The target is the small subunit of a terminase from Microbacteriaceae, or possibly one domain of it. Terminases are the machines that package DNA into bacteriophage capsids.

Target sequence: MVARSVSVAAREGTTRELLEATRDRIAQAVEDEKTPARDLAALTKRLMETVREIEAIDAREAEAGNGEEVADGKFSAEAV

The binder is a nanobody, and both chains are numbered sequentially, so positions may differ from standard antibody numbering.

Starting nanobody: EVQLVESGGGLVQAGGSLRLSCVASGIGADTDYMAWYRQPPGNERDWVATIRRDTTAYADSVKGRFTVSRDNAKNTLYLQMNSLEPEDTATYYCWDLRKLIWGQGTLVTVSS

Predicted starting complex, target first:
């Protein structure tokens, strides 16, 4: 079980950055006219999955932020 | 800022047809790189079709029954759904694959 802490927030921030880079590379491949039509199905499906994972991270961060809104500091995704 | 709005969903009998619309509006709106997804009740999103300018791809489950098209003058993406089956019941979403935005969805219910 992963406890809510600074290390959890940092790890999820790093994961989000990797997912965003992956999302951007997939979107570029979909846009590339040299990408074969047969690959569009797989790429579009991977793009959807990647976006869903980012959404899941955002949902966890929003829940953590809401749970920490009475904390001492200003809002910070890393601190939560 | 670009917004996508789906419409055309409703209740239809098995074997029937519906045409869904997705209107892209706002500065920079276009329909060059679009997809349709669907989310059956209580299940995860499924890819339905992709259109990249002149290139289309379809999920096997809808091939031959669904056709994606677009009207560039109206910035509108269409999904023609024929020979509908109860398993096609879902909320249907259009996605802009470059801008990574999607609409609120339109519900399609196919009754037996």
């Amino acid at each position: 079980m992963v406890a809510r802490s600074v290390s959890v927030a940092a790890r999820e921030g790093t994961t989000r950055e990797l997912l965003e880079a992956t999302r951007d590379r997939i979107a570029q491949a979909v846009e590339d006219e040299k990408t074969p039509a047969r690959d569009l199905a797989a790429l579009t499906k991977r793009l959807m999955e990647t976006v869903r994972e980012i959404e899941a991270i955002d949902a966890r961060e929003a829940e953590a932020g809401n749970g920490e809104e009475v904390a001492d500091g200003k809002f910070s995704a890393e601190a939560v | 800022e670009v917004q996508l709005v789906e419409s055309g969903g409703g209740l239809v009998q098995a074997g029937g047809s519906l045409r869904l619309s997705c209107v892209a509006s706002g500065i920079g709106a276009d329909t060059d790189y679009m997809a349709w997804y669907r989310q059956p009740p209580g299940n995860e999103r499924d890819w339905v079709a992709t259109i990249r300018r002149d290139t289309t791809a379809y999920a096997d489950s809808v091939k031959g029954r669904f056709t994606v098209s677009r009207d560039n003058a109206k910035n509108t993406l269409y999904l023609q759904m024929n020979s509908l089956e109860p398993e096609d019941t879902a909320t249907y979403y259009c996605w802009d694959l470059r801008k990574l935005i999607w609409g609120q969805g339109t519900l399609v219910t196919v009754s037996s």

The site is mostly helical. The target's Val30, Ala37, Leu40, Ala41, Leu47, Met48 and Val51 form a hydrophobic surface around Thr44, with Arg23 and Lys45 nearby. At one edge, Glu31 leads into a loop holding Asp32, Glu33 and Thr35, making that region acidic. The nanobody meets the site with all three CDR loops and part of its framework.

Every structure and binding effect here is computed, so however plausible, none is a measurement. Each variant carries mutations in the nanobody and is compared with the parent, the best design up to that point.

What happens when Y33R and L97K put positive charges into CDR1 and CDR3?

Result: The variant is predicted to bind much worse. In the parent, Tyr33 rests against the target's Glu31, and Leu97 against its Val30 and Thr44. The variant has no reliable pose, so its contacts are unknown. Arginine might seem a natural partner for Glu31, but it replaces a flat ring, while lysine brings a charge to a largely nonpolar spot. Either could be responsible.

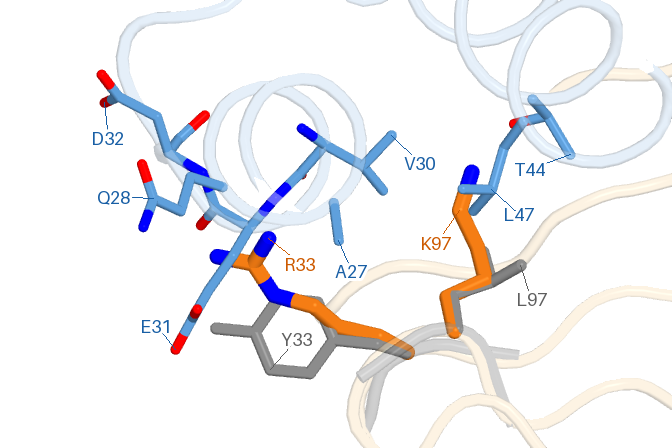
Y33R and L97K laid onto the parent's pose near Val30, Glu31 and Thr44, with old side chains in gray, new ones in orange and target residues in blue. Each close-up shows one of several predicted models, with close polar atoms joined by dashes; only those that persist from model to model count as bonds in the text.

How do the same positions respond to Y33D and L97I?

Result: Predicted affinity decreases sharply. The parent's contacts with the target's Glu31, Val30 and Thr44 give way to an uncertain placement. Aspartate would set an acid beside Glu31, and isoleucine stays hydrophobic but branches closer to the backbone than leucine. This pair cannot separate the two effects.

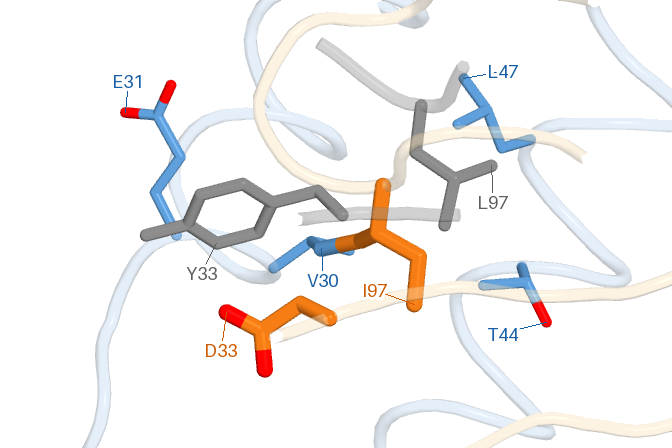
Y33D and L97I with the target's Val30, Glu31, Thr44 and Leu47.

What does R52Y do in CDR2?

Result: The mutation is computed to be unfavorable. The nanobody's Arg52 hydrogen-bonds to the target's backbone at Asp32 and Thr35 and lies against Glu33 and Leu40. With tyrosine, no convincing arrangement emerges. A rigid, bulky ring may fit poorly beside this loop, where arginine can bend.

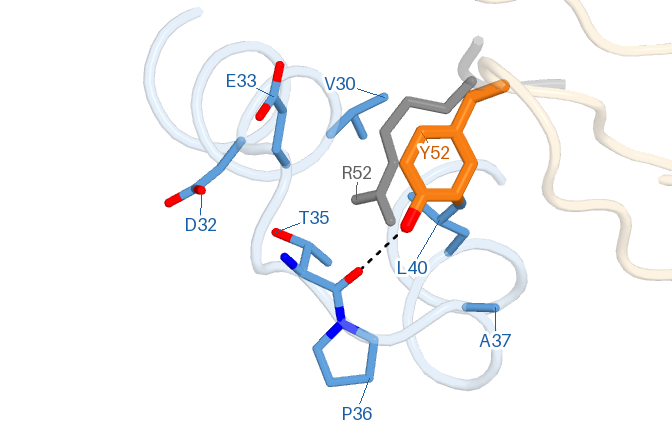
R52Y with the target's Asp32, Glu33, Thr35 and Leu40.

What about swapping one basic residue for another in CDR3, with R98K?

Result: Predicted affinity is essentially unchanged, and the parent stays. Lys98 keeps both the packing and the salt bridge that Arg98 makes with the target's Glu31, so either positive group seems to serve. Elsewhere, the nanobody's Trp95 picks up the target's Leu47, while its Tyr37 loses a hydrogen bond to the backbone of the target's Thr44.

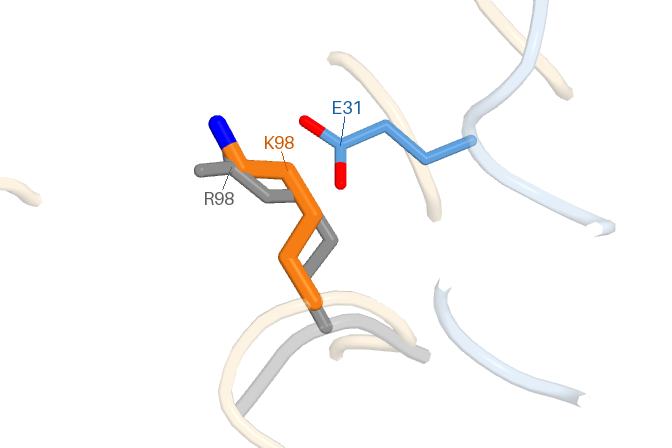
R98K beside the target's Glu31.

How does the nanobody fare with Y33K and R52G together?

Result: It is predicted to bind far worse. The mutations remove the ring that lies on the target's Glu31 and the entire side chain that reaches its loop and Leu40. No dependable pose remains to examine. Glycine may also loosen CDR2, but the loss belongs to the pair.

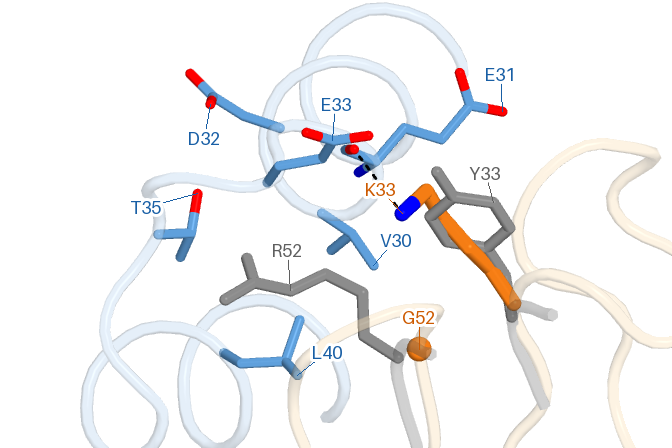
Y33K and R52G with the target's Glu31, Asp32, Glu33, Thr35 and Leu40.

What follows from two conservative mutations, T55S and L97I?

Result: Predicted affinity decreases. The nanobody's Thr55 normally sits on the target's Ala37 and Leu40, and its Leu97 on Val30 and Thr44, but the variant cannot be placed with confidence. Serine gives up a methyl group and isoleucine moves one, so either could weaken the hydrophobic fit.

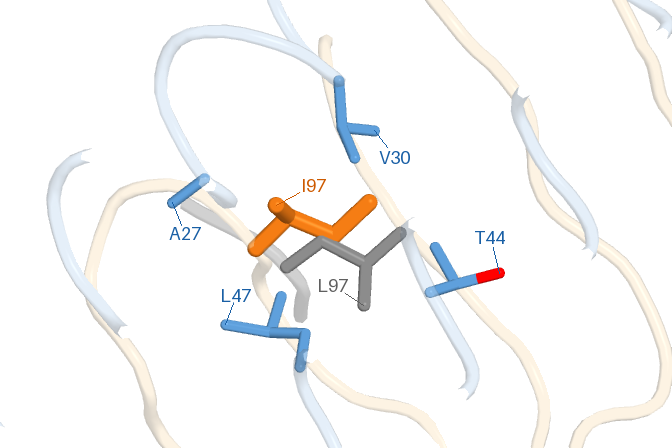
L97I with the target's Ala27, Val30, Thr44 and Leu47.

What does Y33D do by itself?

Result: The single mutation is computed to be strongly unfavorable. Tyr33's contact with the target's Glu31 disappears along with any clear binding pose. This shows that Y33D can account for a large predicted loss without L97I. Losing the ring is a likely cause, and repulsion from Glu31 may add to it.

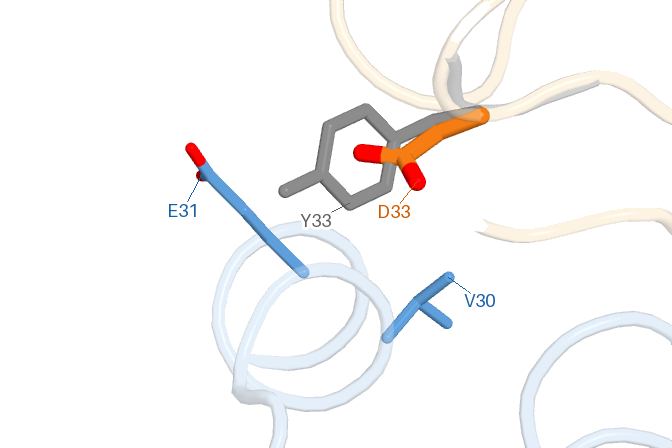
Y33D laid onto the parent's pose beside the target's Val30 and Glu31.

What is the effect of T50G in CDR2?

Result: This variant is predicted to bind worse. The nanobody's Thr50 forms a hydrogen bond with the target's Thr44, and glycine has no side chain to supply it. The pose becomes uncertain. A hydroxyl plausibly suits this polar spot in a hydrophobic surface, although added backbone flexibility could also matter.

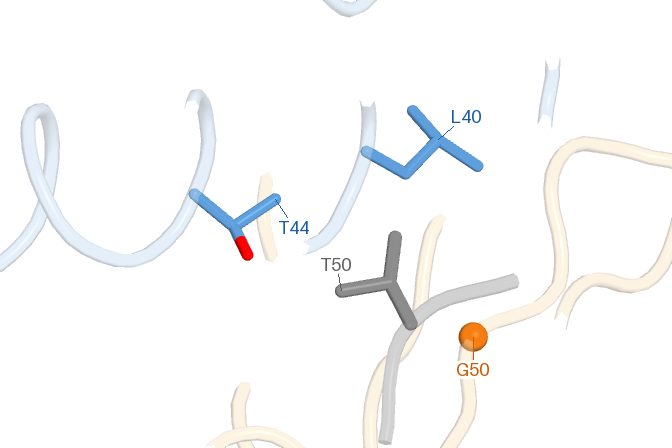
T50G with the target's Leu40 and Thr44.

How do W95Y and L97W, which rearrange the aromatic bulk of CDR3, play out?

Result: The combination is computed to be unfavorable. In the parent, Trp95 covers the target's Met48 and Val51, while Leu97 meets Val30 and Thr44. The variant settles into no trustworthy pose. Tyrosine offers less nonpolar surface at 95 and tryptophan may crowd 97, but neither is tested alone.

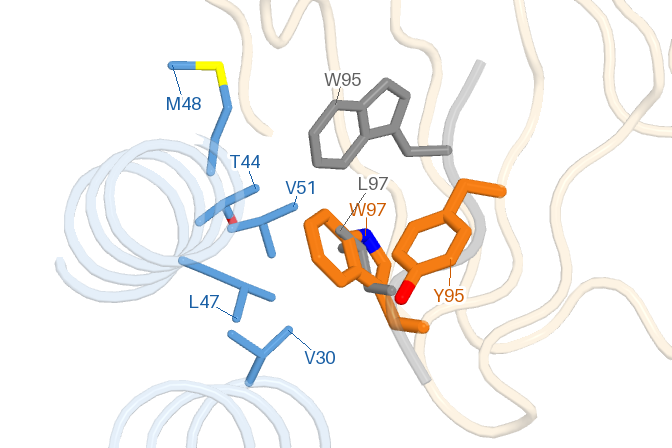
W95Y and L97W with the target's Val30, Thr44, Leu47, Met48 and Val51.

What if L97T puts a smaller, more polar residue in CDR3?

Result: The variant is predicted to bind about as well as the parent, which is retained. Thr97 touches the target's Leu47 in place of Val30 and Thr44. The nanobody's Trp95 also reaches Leu47, and its Arg52 gains contact with Glu31 and Asp32. These adjustments may offset the lost packing. Since threonine also branches near the backbone, branching alone is a weak explanation for the earlier losses involving L97I.

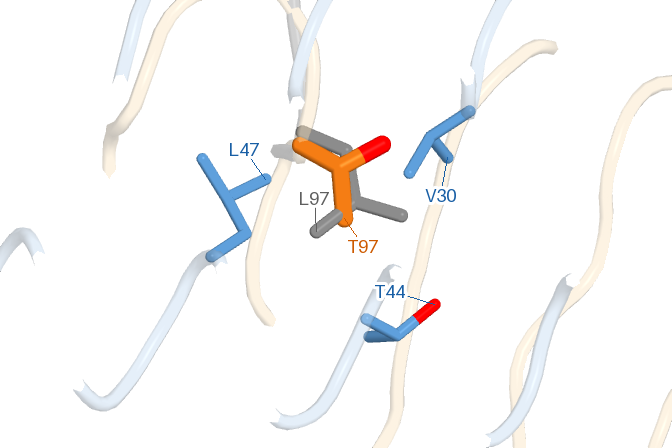
L97T with the target's Val30, Thr44 and Leu47.

Further along CDR3, what does L100I change?

Result: The mutation is computed to be neutral and is not kept. Leu100 touches the target's Arg23 and Leu47, whereas Ile100 touches only Arg23. That suggests the contact between this position and Leu47 contributes little.

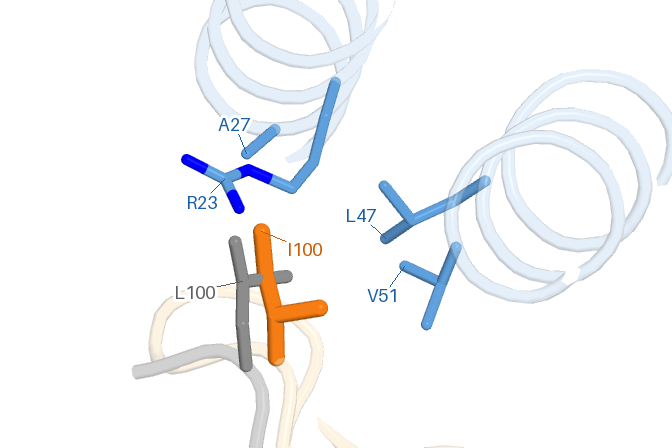
L100I with the target's Arg23, Ala27, Leu47 and Val51.

What happens when Y33N and R98N offer amides to the target's Glu31?

Result: Predicted affinity decreases. The parent holds Glu31 with the ring of Tyr33 and a salt bridge from Arg98, and the variant's position on the target is unresolved. Asparagine can donate hydrogen bonds, but it is short and uncharged, so it probably replaces neither interaction well. The share due to each mutation is unknown.

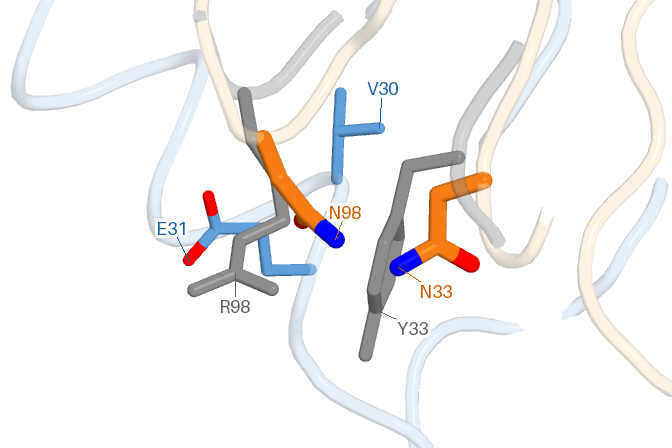
Y33N and R98N with the target's Val30 and Glu31.

How does a larger hydrophobic side chain fare in CDR2, with T55L?

Result: Predicted affinity holds about level, so the parent is unchanged. Leu55 rests on the target's Ala37 and Leu40, just as Thr55 does. The nanobody's Arg52 adds a hydrogen bond to the backbone of Val30 and a contact with Glu31, and its Trp95 reaches Leu47, all without a clear benefit. Position 55 apparently needs no hydroxyl and has room for a larger group.

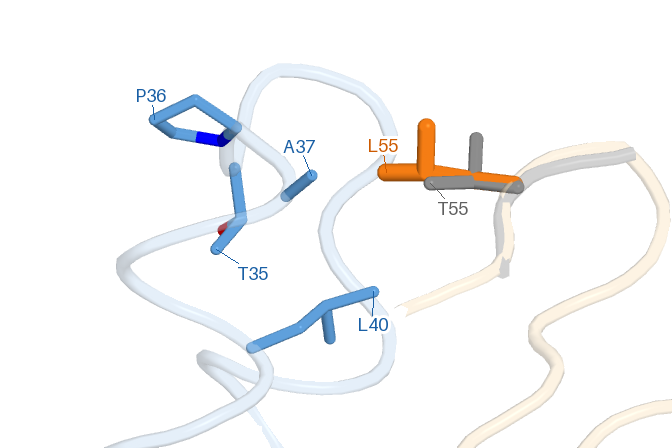
T55L with the target's Thr35, Pro36, Ala37 and Leu40.

What comes of pairing T31V in CDR1 with R52T in CDR2?

Result: The variant is predicted to bind much better and becomes the parent, carrying both mutations forward. The nanobody's position 31 makes no steady target contact as either threonine or valine. Thr52 keeps the contact with the target's Leu40 but gives up arginine's contact with Glu33 and its hydrogen bonds to the backbone of Asp32 and Thr35.

Elsewhere, the nanobody's Tyr33 gains the target's Val30, and its Asp54 comes up against Glu33 despite their like charges. The salt bridge from the nanobody's Arg45 to the target's Glu55 is lost. These contacts do not readily explain so large a gain. A compact residue at 52 may let the nanobody seat differently, or valine may influence the shape of CDR1, but no variant isolates either mutation.

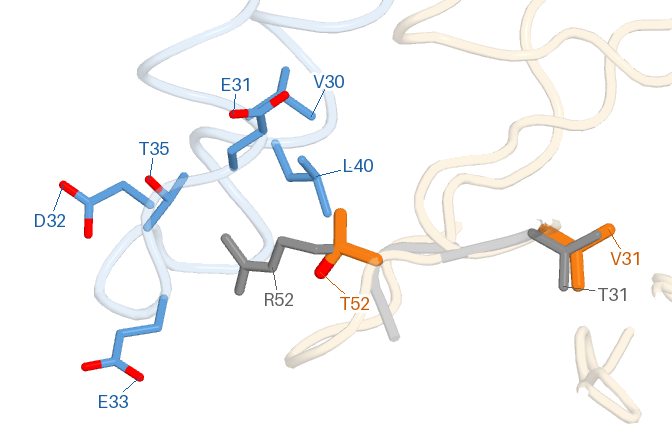
T31V and R52T with the target's Val30, Asp32, Glu33, Thr35 and Leu40.

On this parent, what does L97M do?

Result: Predicted affinity increases, and the variant becomes the parent. After the preceding mutations, Leu97 touches only the target's Leu47, whereas Met97 spans Val30, Thr44 and Leu47. Methionine's longer, unbranched and flexible chain probably follows this surface more closely. The nanobody's Leu100 loses its contact with Leu47, which already looked dispensable.

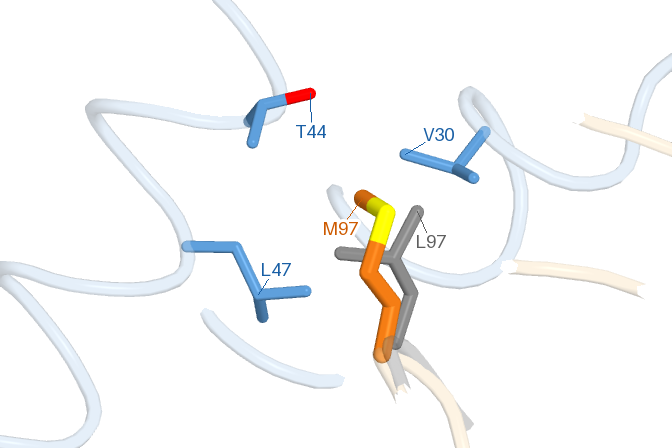
L97M with the target's Val30, Thr44 and Leu47.

What about Y33H, which exchanges one aromatic ring for another?

Result: The mutation is computed to be highly unfavorable and is dropped. Tyr33 now lies across the target's Val30 and Glu31, and with histidine no credible pose is found. The smaller, more polar ring may cover these residues poorly. Every variant that replaces Tyr33 is predicted to bind worse, whether the replacement is basic, acidic or neutral, which points to tyrosine's broad ring more than to charge.

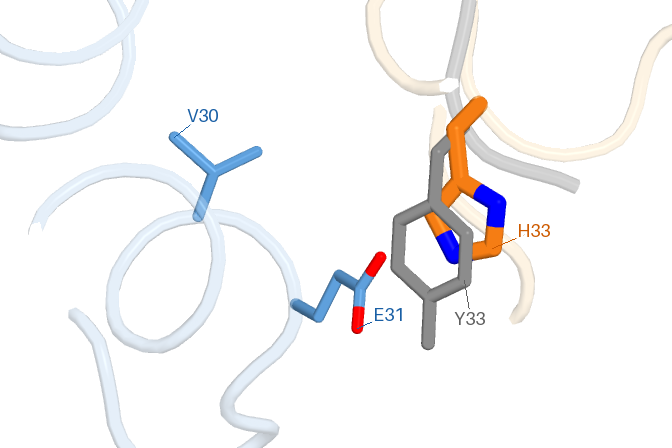
Y33H beside the target's Val30 and Glu31.

The best design overall carries T31V, R52T and L97M. It is predicted to bind much better than the starting nanobody, though its modelled interface is only moderately confident.

Final nanobody: EVQLVESGGGLVQAGGSLRLSCVASGIGADVDYMAWYRQPPGNERDWVATITRDTTAYADSVKGRFTVSRDNAKNTLYLQMNSLEPEDTATYYCWDMRKLIWGQGTLVTVSS

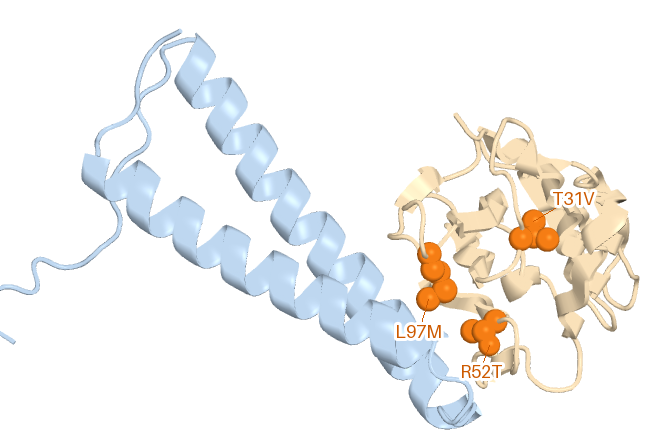
The final complex, with the target in pale blue, the nanobody in pale orange and the side chains changed by T31V, R52T and L97M as orange spheres.

Against this target, the predictions favor a binder that covers the hydrophobic helical surface with well-fitted side chains. In CDR3, that means flexible methionine at 97 across the target's Val30, Thr44 and Leu47, with Trp95 on Leu47 and Met48 and leucine or a similar residue at 100. The nanobody's framework aromatics Tyr37, Trp47 and Trp102 extend the cover over the target's Ala41, Thr44, Lys45 and Met48, though they were never varied. In CDR2, Thr52, Thr55 and Ala57 gather around the target's Leu40. Threonine at 52 is favored together with valine at 31, and leucine is tolerated at 55.

At the acidic edge, the predictions favor tyrosine at the nanobody's position 33, over the target's Val30 and Glu31, and arginine or lysine at 98 to pair with Glu31. They also favor keeping Thr50 to hydrogen-bond with the target's Thr44. The clearest things to avoid are replacing Tyr33, glycine at 50 and tyrosine at 52. Lysine, isoleucine and tryptophan at 97 deserve caution, although they appear only alongside other mutations.